Scientist: A leucine sits between two lysines on a strand of our target, the energy transducer TonB from Flavobacterium. What does a 91-residue minibinder make of that surface?

The target sequence is MKKIILLILVFCAFQNAQSQTDSSKAQPNEDNSIYNSGGIEVKPEFKGGLNKFYEYIAKNYRSPDVPGLKGKLLISFVVEKDGSITDIKVLKDIGYGSGEEAIRILKNCPKWSPAEQNGKTVRCQFMLPIAIQTP

The starting binder is SLFLRNLRAILREFSRMFARFPRQFREAVRRIFRNFEREMEEAAREGKEEMRRVLREFERAMAEAVRDQPPEARGIARQLIQVLRMLIEDQ

Structure prediction before any mutation:
């Protein structure tokens, strides 16, 4: 059994860093519009919050067999109106199959609570940093 | 290189995030991104100090480009700078 040390750096700043964005100015143009999580009124959320999501990742992530690997993945995905995860992209990879493994986990991920804007459920892009460190 | 692949993936995704904005703004961002990619490719050969300098120039260019745009555009630009800083510091 591989020992995995996930140094999960919670980037709440990516979710809340856009504090100066006025939600009343975010206008839905079409039913299919994708909102950015930085300007949204109600953010998409994994059941139990971001800490529970990182626990889910830690339980399911199969670390590469590369001693001393350290780095951060950055994954982009869309939380759909029904909470399903789509459009998964690896924006920053560290190699060794790490990005592909993150995609696998997100494809099998339980549904999220969707985002809301102006009292309506909307599609919302989410960016997830994952810190990887192997012994 | 993995750094350049990551850089290009980030810029491509953020270009997509700007797609709902006016054409003139999108073309300005495209020019800024193209120049930044070229300069960062060179800077990556020289070291982190030069990469940080190029990022600061990019930040100034982006701040100017989003000045007359809705607050959402400023938020996206700020997120982009945070992501690029993470990329550079992990190098």
């Amino acid at each position: 059994m591989k020992k995995i040390i996930l140094l999960i750096l919670v980037f709440c700043a990516f979710q809340n860093a856009q504090s100066q964005t006025d939600s009343s100015k975010a206008q839905p143009n079409e039913d299919n519009s994708i909102y950015n999580s930085g300007g949204i009124e109600v953010k998409p959320e994994f059941k139990g919050g971001l800490n529970k999501f990182y626990e889910y990742i830690a339980k399911n992530y199969r670390s590469p067999d590369v001693p001393g690997l350290k780095g951060k993945l950055l994954i982009s995905f869309v939380v759909e109106k029904d909470g399903s995860i789509t459009d998964i992209k690896v924006l920053k990879d560290i190699g060794y199959g790490s990005g592909e493994e993150a995609i696998r986990i997100l494809k099998n991920c339980p549904k999220w609570s969707p985002a809301e804007q102006n009292g309506k459920t909307v599609r919302c892009q989410f960016m997830l940093p994952i810190a990887i460190q192997t012994p | 290189s993995l750094f350049l692949r990551n850089l290009r993936a980030i810029l491509r995704e953020f270009s997509r995030m700007f797609a709902r904005f006016p054409r003139q703004f999108r073309e300005a961002v495209r020019r800024i991104f193209r120049n930044f990619e070229r300069e960062m490719e060179e800077a990556a050969r020289e070291g982190k100090e030069e990469m940080r300098r190029v990022l600061r120039e990019f930040e100034r260019a982006m701040a100017e480009a989003v000045r007359d745009q809705p607050p959402e555009a400023r938020g996206i630009a700020r997120q982009l700078i945070q992501v690029l800083r993470m990329l550079i510091e992990d190098q």

Colleague: These structures and binding outcomes are all predictions, with no measured affinities behind them. That leucine is the target's L91, flanked by K89 and K92. The binder's first helix lies across them, while its fourth reaches the target's N36, K72, L74 and M127. Each variant is compared with the reference, the best design so far.

Scientist: What happens with L2->M + Q82->P?

Colleague: The modelled interaction gets weaker and the pose shifts. Binder L2 rests on the target's D93 and I94, whereas methionine keeps only I94. Proline at 82 still touches the target's F14, but lacks a backbone NH and may distort the fourth helix. Either mutation could be responsible.

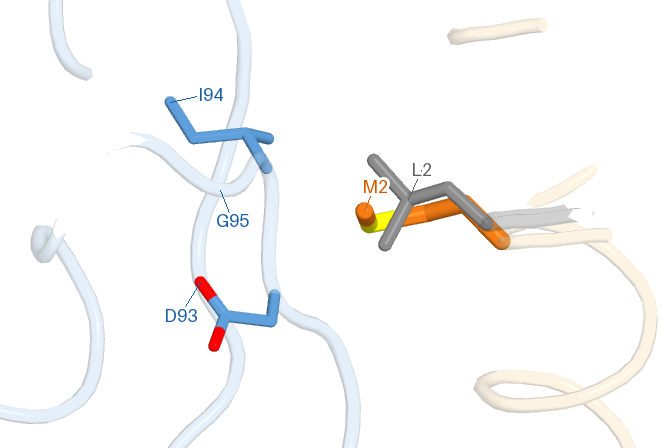
L2->M beside target D93, I94 and G95, with the old side chain gray, the new one orange and target residues blue. In every panel, a dashed line is a polar contact in that particular model; the text follows the consensus of the predictions, so the two can differ.

Scientist: And E13->D + L87->A?

Colleague: The predicted interaction is far weaker, with no reliable placement of the binder. In the reference, E13 forms a salt bridge with target K89, lies against L91 and hydrogen-bonds to Q125, while binder L87 leans on target K92. Both replacements are shorter, so lost reach is plausible, but their effects can't be separated.

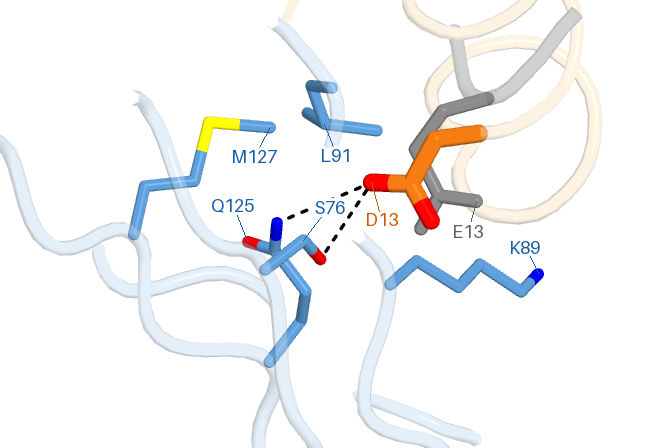
E13->D with target K89, L91 and Q125.

Scientist: How about Q79->Y + M86->I?

Colleague: The modelled interaction weakens sharply, and no convincing complex forms. Binder Q79 normally hydrogen-bonds to target N36 and touches M127, and binder M86 covers target K72 and L74. A bulky ring may not replace the amide, and branched isoleucine may not fit where flexible methionine does.

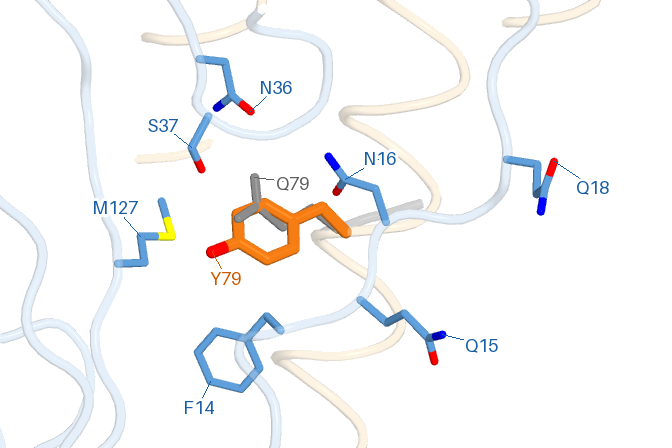
Q79->Y near target N36, S37 and M127.

Scientist: What does E13->A + F14->I do?

Colleague: It makes the modelled interaction much weaker, leaving the pose uncertain. Alanine has no charge to offer target K89, and isoleucine removes the ring that binder F14 lays against target M127. Both losses could matter.

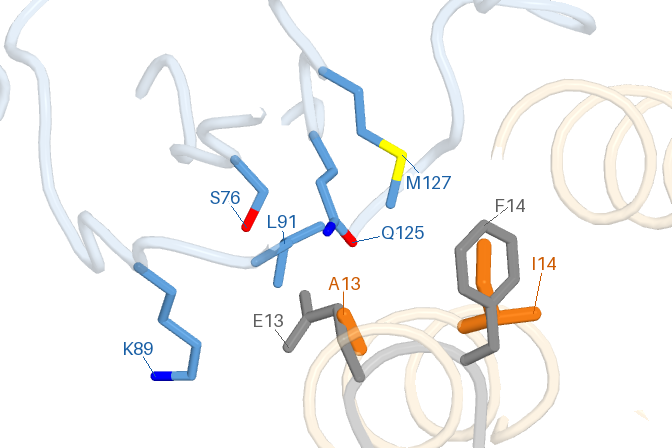
E13->A + F14->I with target K89, L91 and M127.

Scientist: And P71->R + V83->A?

Colleague: The modelled interaction gets stronger, so this becomes the reference. Binder P71 touches target K25, whereas arginine forms a salt bridge with target D22. Binder V83 sits against target F14 and L74, which alanine only grazes. The pose shifts, and binder M86 gains contact with target K92. The new charge pair may help, or the smaller side chain may let the helix settle differently.

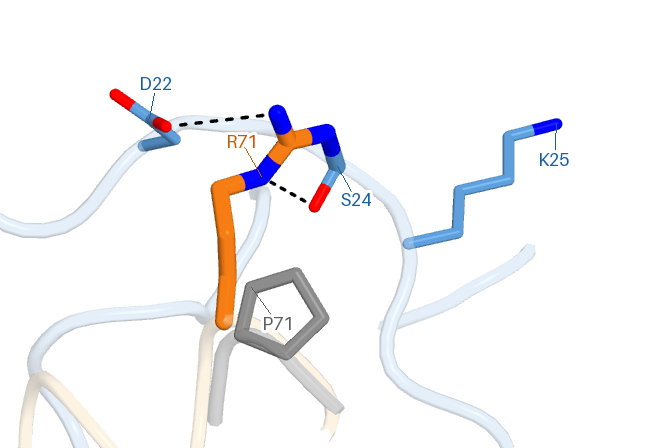
P71->R near target D22, S24 and K25.

Scientist: From there, what about F14->N + Q82->M?

Colleague: The predicted interaction is much weaker. Asparagine at binder position 14 hardly reaches target M127, where phenylalanine makes a nonpolar contact. Methionine at 82 meets the target's own F14 more fully than glutamine does, and binder Q79 gains contact with M127. I suspect these gains fail to make up for the missing ring.

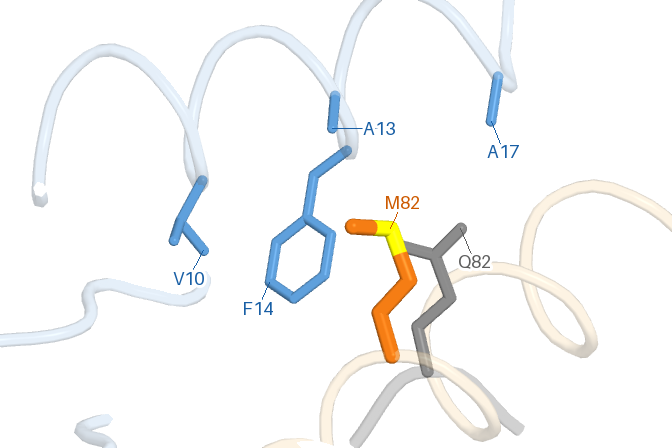
Q82->M beside target A13, F14 and A17.

Scientist: Take A9->P + F14->V + M86->W + L87->Y.

Colleague: The modelled interaction falls off steeply, and the binder finds no dependable position. Proline enters the first helix where A9 touches target L91, and valine replaces the ring facing target M127. Large aromatics also replace the binder's M86 and L87 around target K92. Helix strain, lost packing and crowding are all candidates.

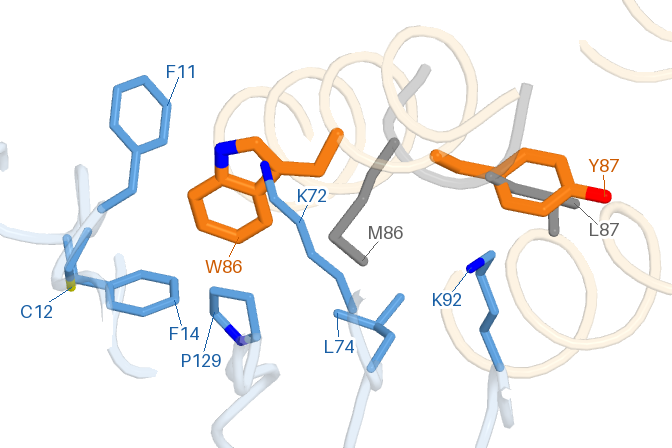
M86->W + L87->Y with target K72, L74, K92 and P129.

Scientist: And E13->L + R78->Q?

Colleague: That gives a far weaker modelled interaction. Leucine keeps the contact with target L91 but loses the salt bridge to K89, suggesting that packing alone is insufficient here. Binder R78 only brushes the target, and glutamine makes no lasting contact. Elsewhere, binder Q79 gains a hydrogen bond to target S37, but binder M86 leaves target K92 and binder D90 loses its bond to the target's K72 backbone.

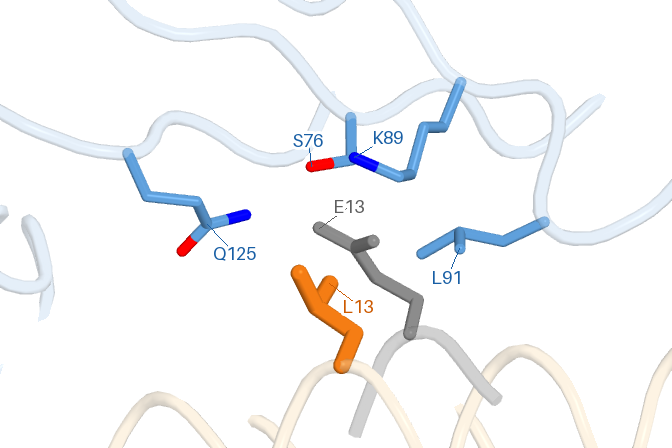
E13->L with target S76, K89, L91 and Q125.

Scientist: What comes of I10->R + M17->Q + Q82->F + M86->Y?

Colleague: A much weaker predicted interaction, without a trustworthy pose. Arginine puts a charge where binder I10 meets nonpolar target L91, which looks unfavorable. But the variant also replaces the methionine touching target Q125 and M127 and adds rings to the fourth helix, so no single cause stands out.

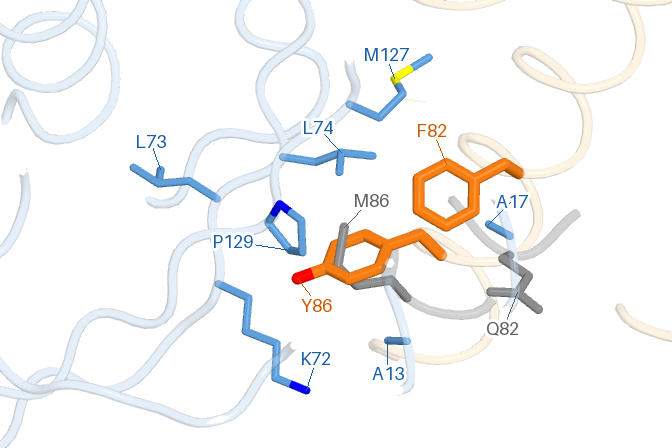
M86->Y + Q82->F near target A13, A17, K72, L74 and P129.

Scientist: How does M17->Q + A19->S fare?

Colleague: The modelled interaction strengthens, and both mutations enter the reference. Binder Q17 gives up methionine's contact with target M127, stays against Q125 and adds a hydrogen bond to N36. Binder Q79 also bonds to target S37, and binder A83 now meets M127. Position 19 has no stable target contact either way, so an amide suiting this polar patch is the likelier explanation, though serine could contribute indirectly.

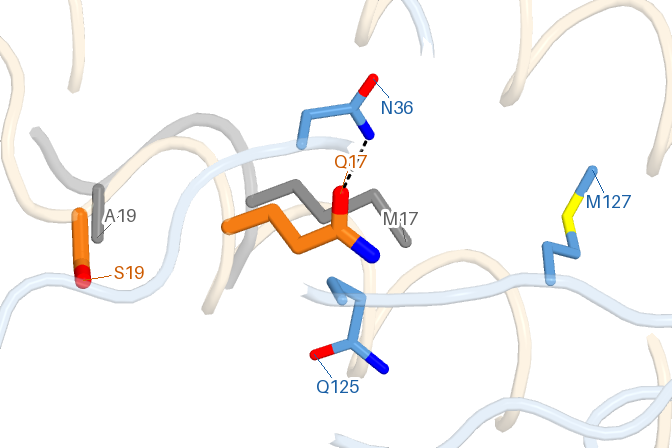
M17->Q + A19->S with target N36, Q125 and M127.

Scientist: And R16->I + A83->M?

Colleague: The predicted interaction becomes far weaker. Binder R16 sits close to the like charge of target K89, but also hydrogen-bonds to Q125, and isoleucine removes both features. Methionine at 83 meets target L74 instead of M127. The pose shifts, bringing binder I10 onto L74 and taking binder M86 off target K92. Extra bulk at 83 may be displacing the helix.

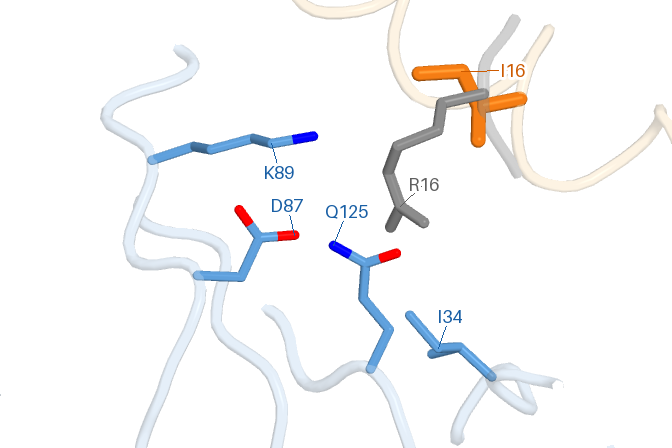
R16->I near target I34, D87, K89 and Q125.

Scientist: What about R16->F + F21->N + R71->G + Q79->I?

Colleague: The modelled interaction is greatly weakened, with no settled binding position. Isoleucine cannot make binder Q79's hydrogen bonds to target N36 and S37, nor can phenylalanine make binder R16's to target Q125. The binder's F21 and R71 have no persistent target contacts in this reference, though changing them might affect its fold.

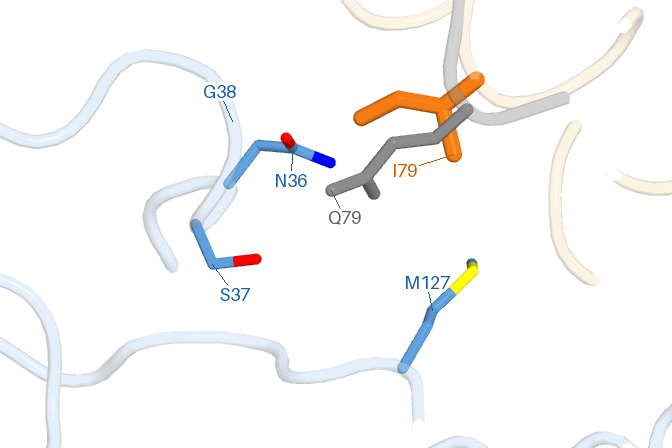
Q79->I with target N36, S37, G38 and M127.

Scientist: And E13->W + Q79->E + A83->L + D90->Y?

Colleague: Much weaker in the prediction, and the placement is unreliable. The binder loses the acids that pair with target K89 and K92. It also puts a charge in place of the amide facing target N36 and S37, and a larger side chain beside target M127. Any of these could disrupt the fit.

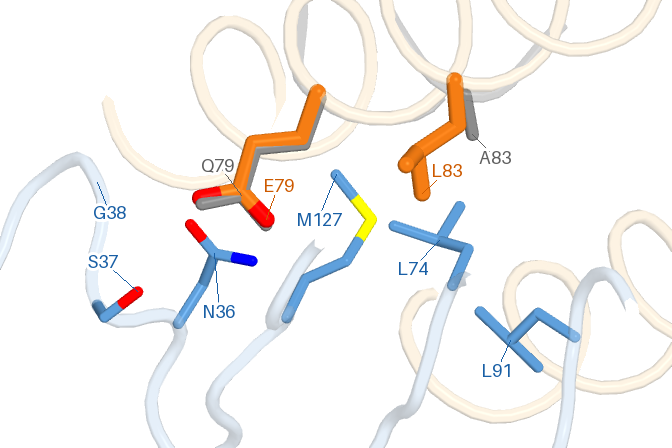
Q79->E + A83->L laid onto the earlier design's pose, near target N36, S37, L74 and M127.

Scientist: What is the effect of E13->N + M86->A?

Colleague: The modelled interaction weakens considerably. Binder N13 stays on target L91 and hydrogen-bonds to S76, but the salt bridge to K89 is gone. Alanine at 86 only skims target K92, where methionine spans K72, L74, K92 and P129. Binder D90 also loses its backbone bond to target K72. A new salt bridge from binder R16 to target D87 apparently cannot compensate.

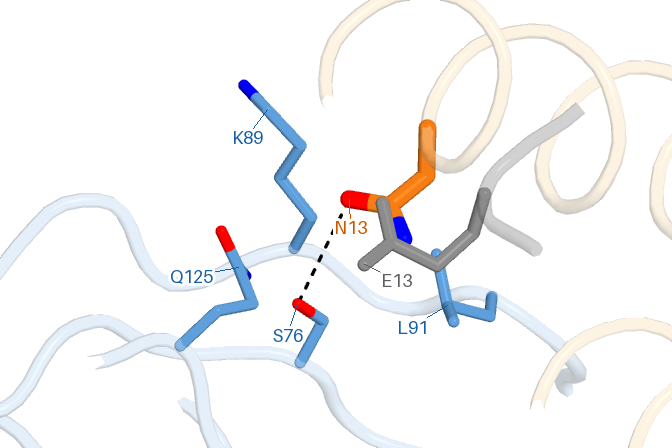
E13->N with target S76, K89 and L91.

Scientist: And I10->K + E13->S?

Colleague: The predicted interaction is far weaker, and no clear pose emerges. Both original side chains touch target L91. Lysine brings a positive charge toward a strand already carrying lysines, while serine removes the partner of target K89, so poor charge matching is a reasonable guess.

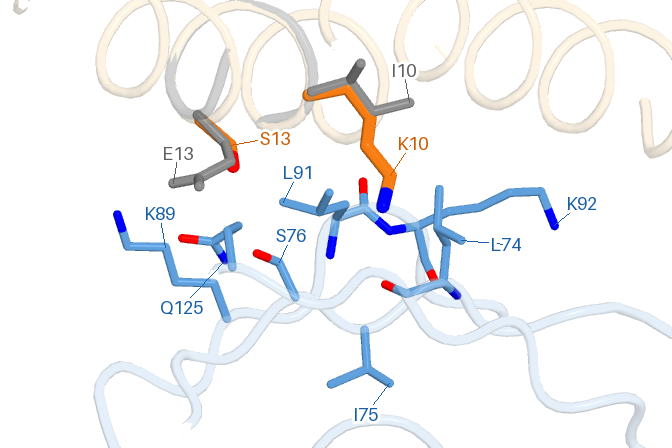
E13->S + I10->K laid onto the earlier design's pose, with target K89, L91 and K92.

Scientist: How about E13->D + R16->Y + Q17->R + Q79->D?

Colleague: The modelled interaction gets weaker. Binder D13 preserves both the salt bridge to target K89 and the contact with L91, so aspartate can reach. However, tyrosine at 16 loses the hydrogen bond to target Q125, arginine at 17 bonds to target S76 instead of N36, and aspartate at 79 touches target M127 without bonding to N36 or S37. Those missing bonds may explain the decline.

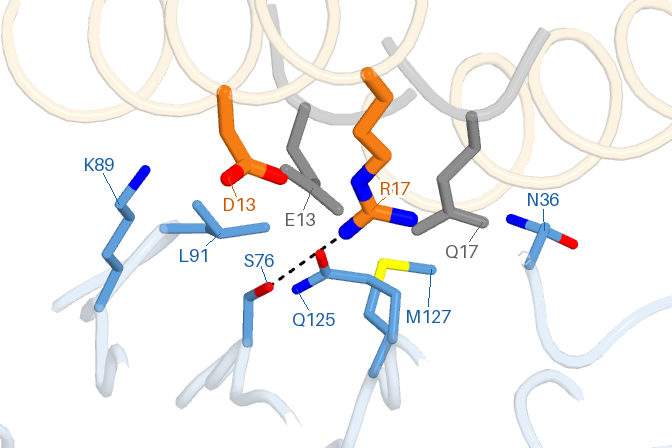
E13->D + Q17->R with target N36, S76, K89, L91 and Q125.

Scientist: And L2->M + E13->R?

Colleague: There is a large drop in the modelled interaction. Binder R13 makes extensive contacts, including hydrogen bonds to target S76 and Q125 and a salt bridge to D87, but it now puts a positive charge against K89. Binder M2 loses target I94 and scarcely meets D93. The pose shifts: binder Q17 and R20 settle against target N36 and Y35, while binder M86 leaves target K92 and binder D90 loses its bond to target K72. New contacts in one place seem to come at a cost across the interface.

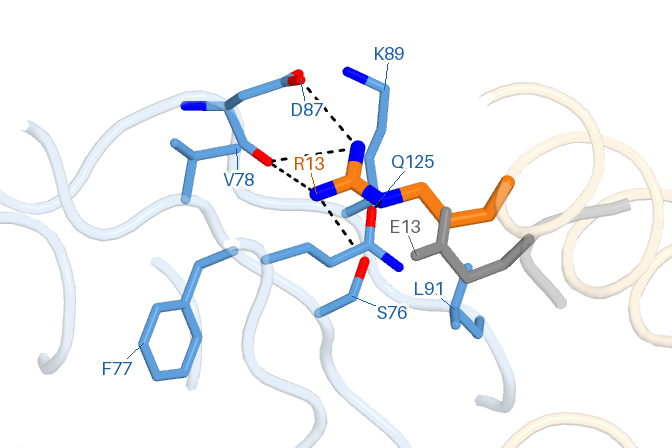
E13->R with target S76, D87, K89, L91 and Q125.

Scientist: What happens with D68->G + Q69->E + E72->Q + L80->A?

Colleague: The modelled interaction grows stronger, making this the reference. Binder E72 already bonds to the target's N36 backbone. Glutamine keeps that bond, adds one to the G39 backbone and nestles against P28 and Y35, perhaps because an amide can both donate and accept hydrogen bonds. Binder E69 now touches target K25, which binder G68 grazes, while position 80 has no regular target contact. The binder's R71 and R78 also engage target G39 and G38, although binder M86 leaves target K92. The credit belongs to the combination.

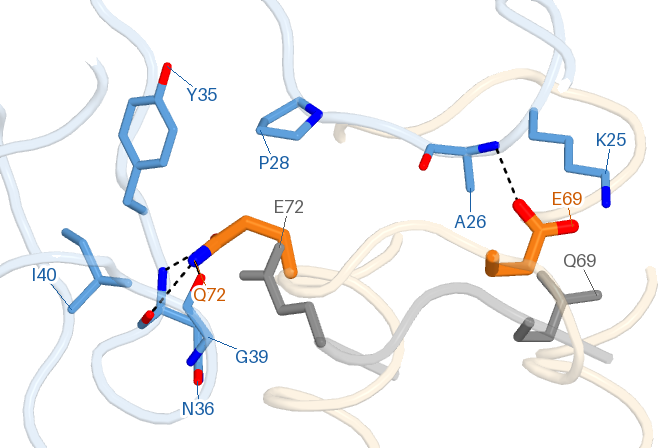
E72->Q + Q69->E with target K25, P28, Y35, N36 and G39.

Scientist: And P22->T + A73->V + I76->L + A83->S?

Colleague: The predicted interaction is weaker. Serine at 83 loses alanine's contact with target M127 and only brushes L74, so polarity may be unwelcome there. Leucine at 76 still meets target N36, threonine at 22 loses a faint loop contact, and position 73 has no steady partner. Binder R16 gains a salt bridge to target D87, but binder Q17 loses its bond to target N36 and binder Q79 leaves M127.

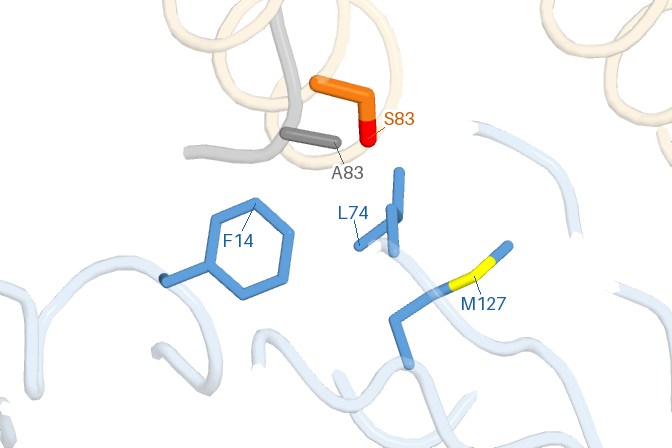
A83->S near target F14, L74 and M127.

Scientist: Which design comes out best overall?

Colleague: The one carrying M17->Q + A19->S + D68->G + Q69->E + P71->R + E72->Q + L80->A + V83->A. Its modelled interaction is far stronger than the starting design's, and its interface is confidently predicted.

Its sequence is SLFLRNLRAILREFSRQFSRFPRQFREAVRRIFRNFEREMEEAAREGKEEMRRVLREFERAMAEAVRGEPRQARGIARQAIQALRMLIEDQ

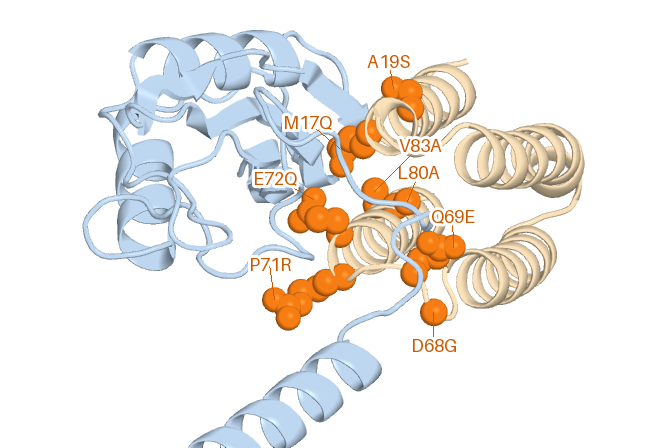
The whole final complex, with the target pale blue, the binder pale orange and side chains that differ from the start shown as orange spheres.

Scientist: So what does this target want from a binder?

Colleague: The predictions favor acids at binder positions 13 and 90, paired with target K89 and K92, and nonpolar A9 and I10 against target L91. They favor the binder's F14 and a small, nonpolar A83 at target M127, with flexible M86 across target K72, L74 and P129. Glutamines at 17, 72 and 79 suit the target's loop around N36, where hydrogen-bond partners are plentiful.

They disfavor variants that remove the acid at 13, put a positive charge at 10, lose the ring at 14, add bulk at 83, replace M86 or insert proline into the contacting helices. Since every variant combines mutations, these preferences for individual positions remain inferences.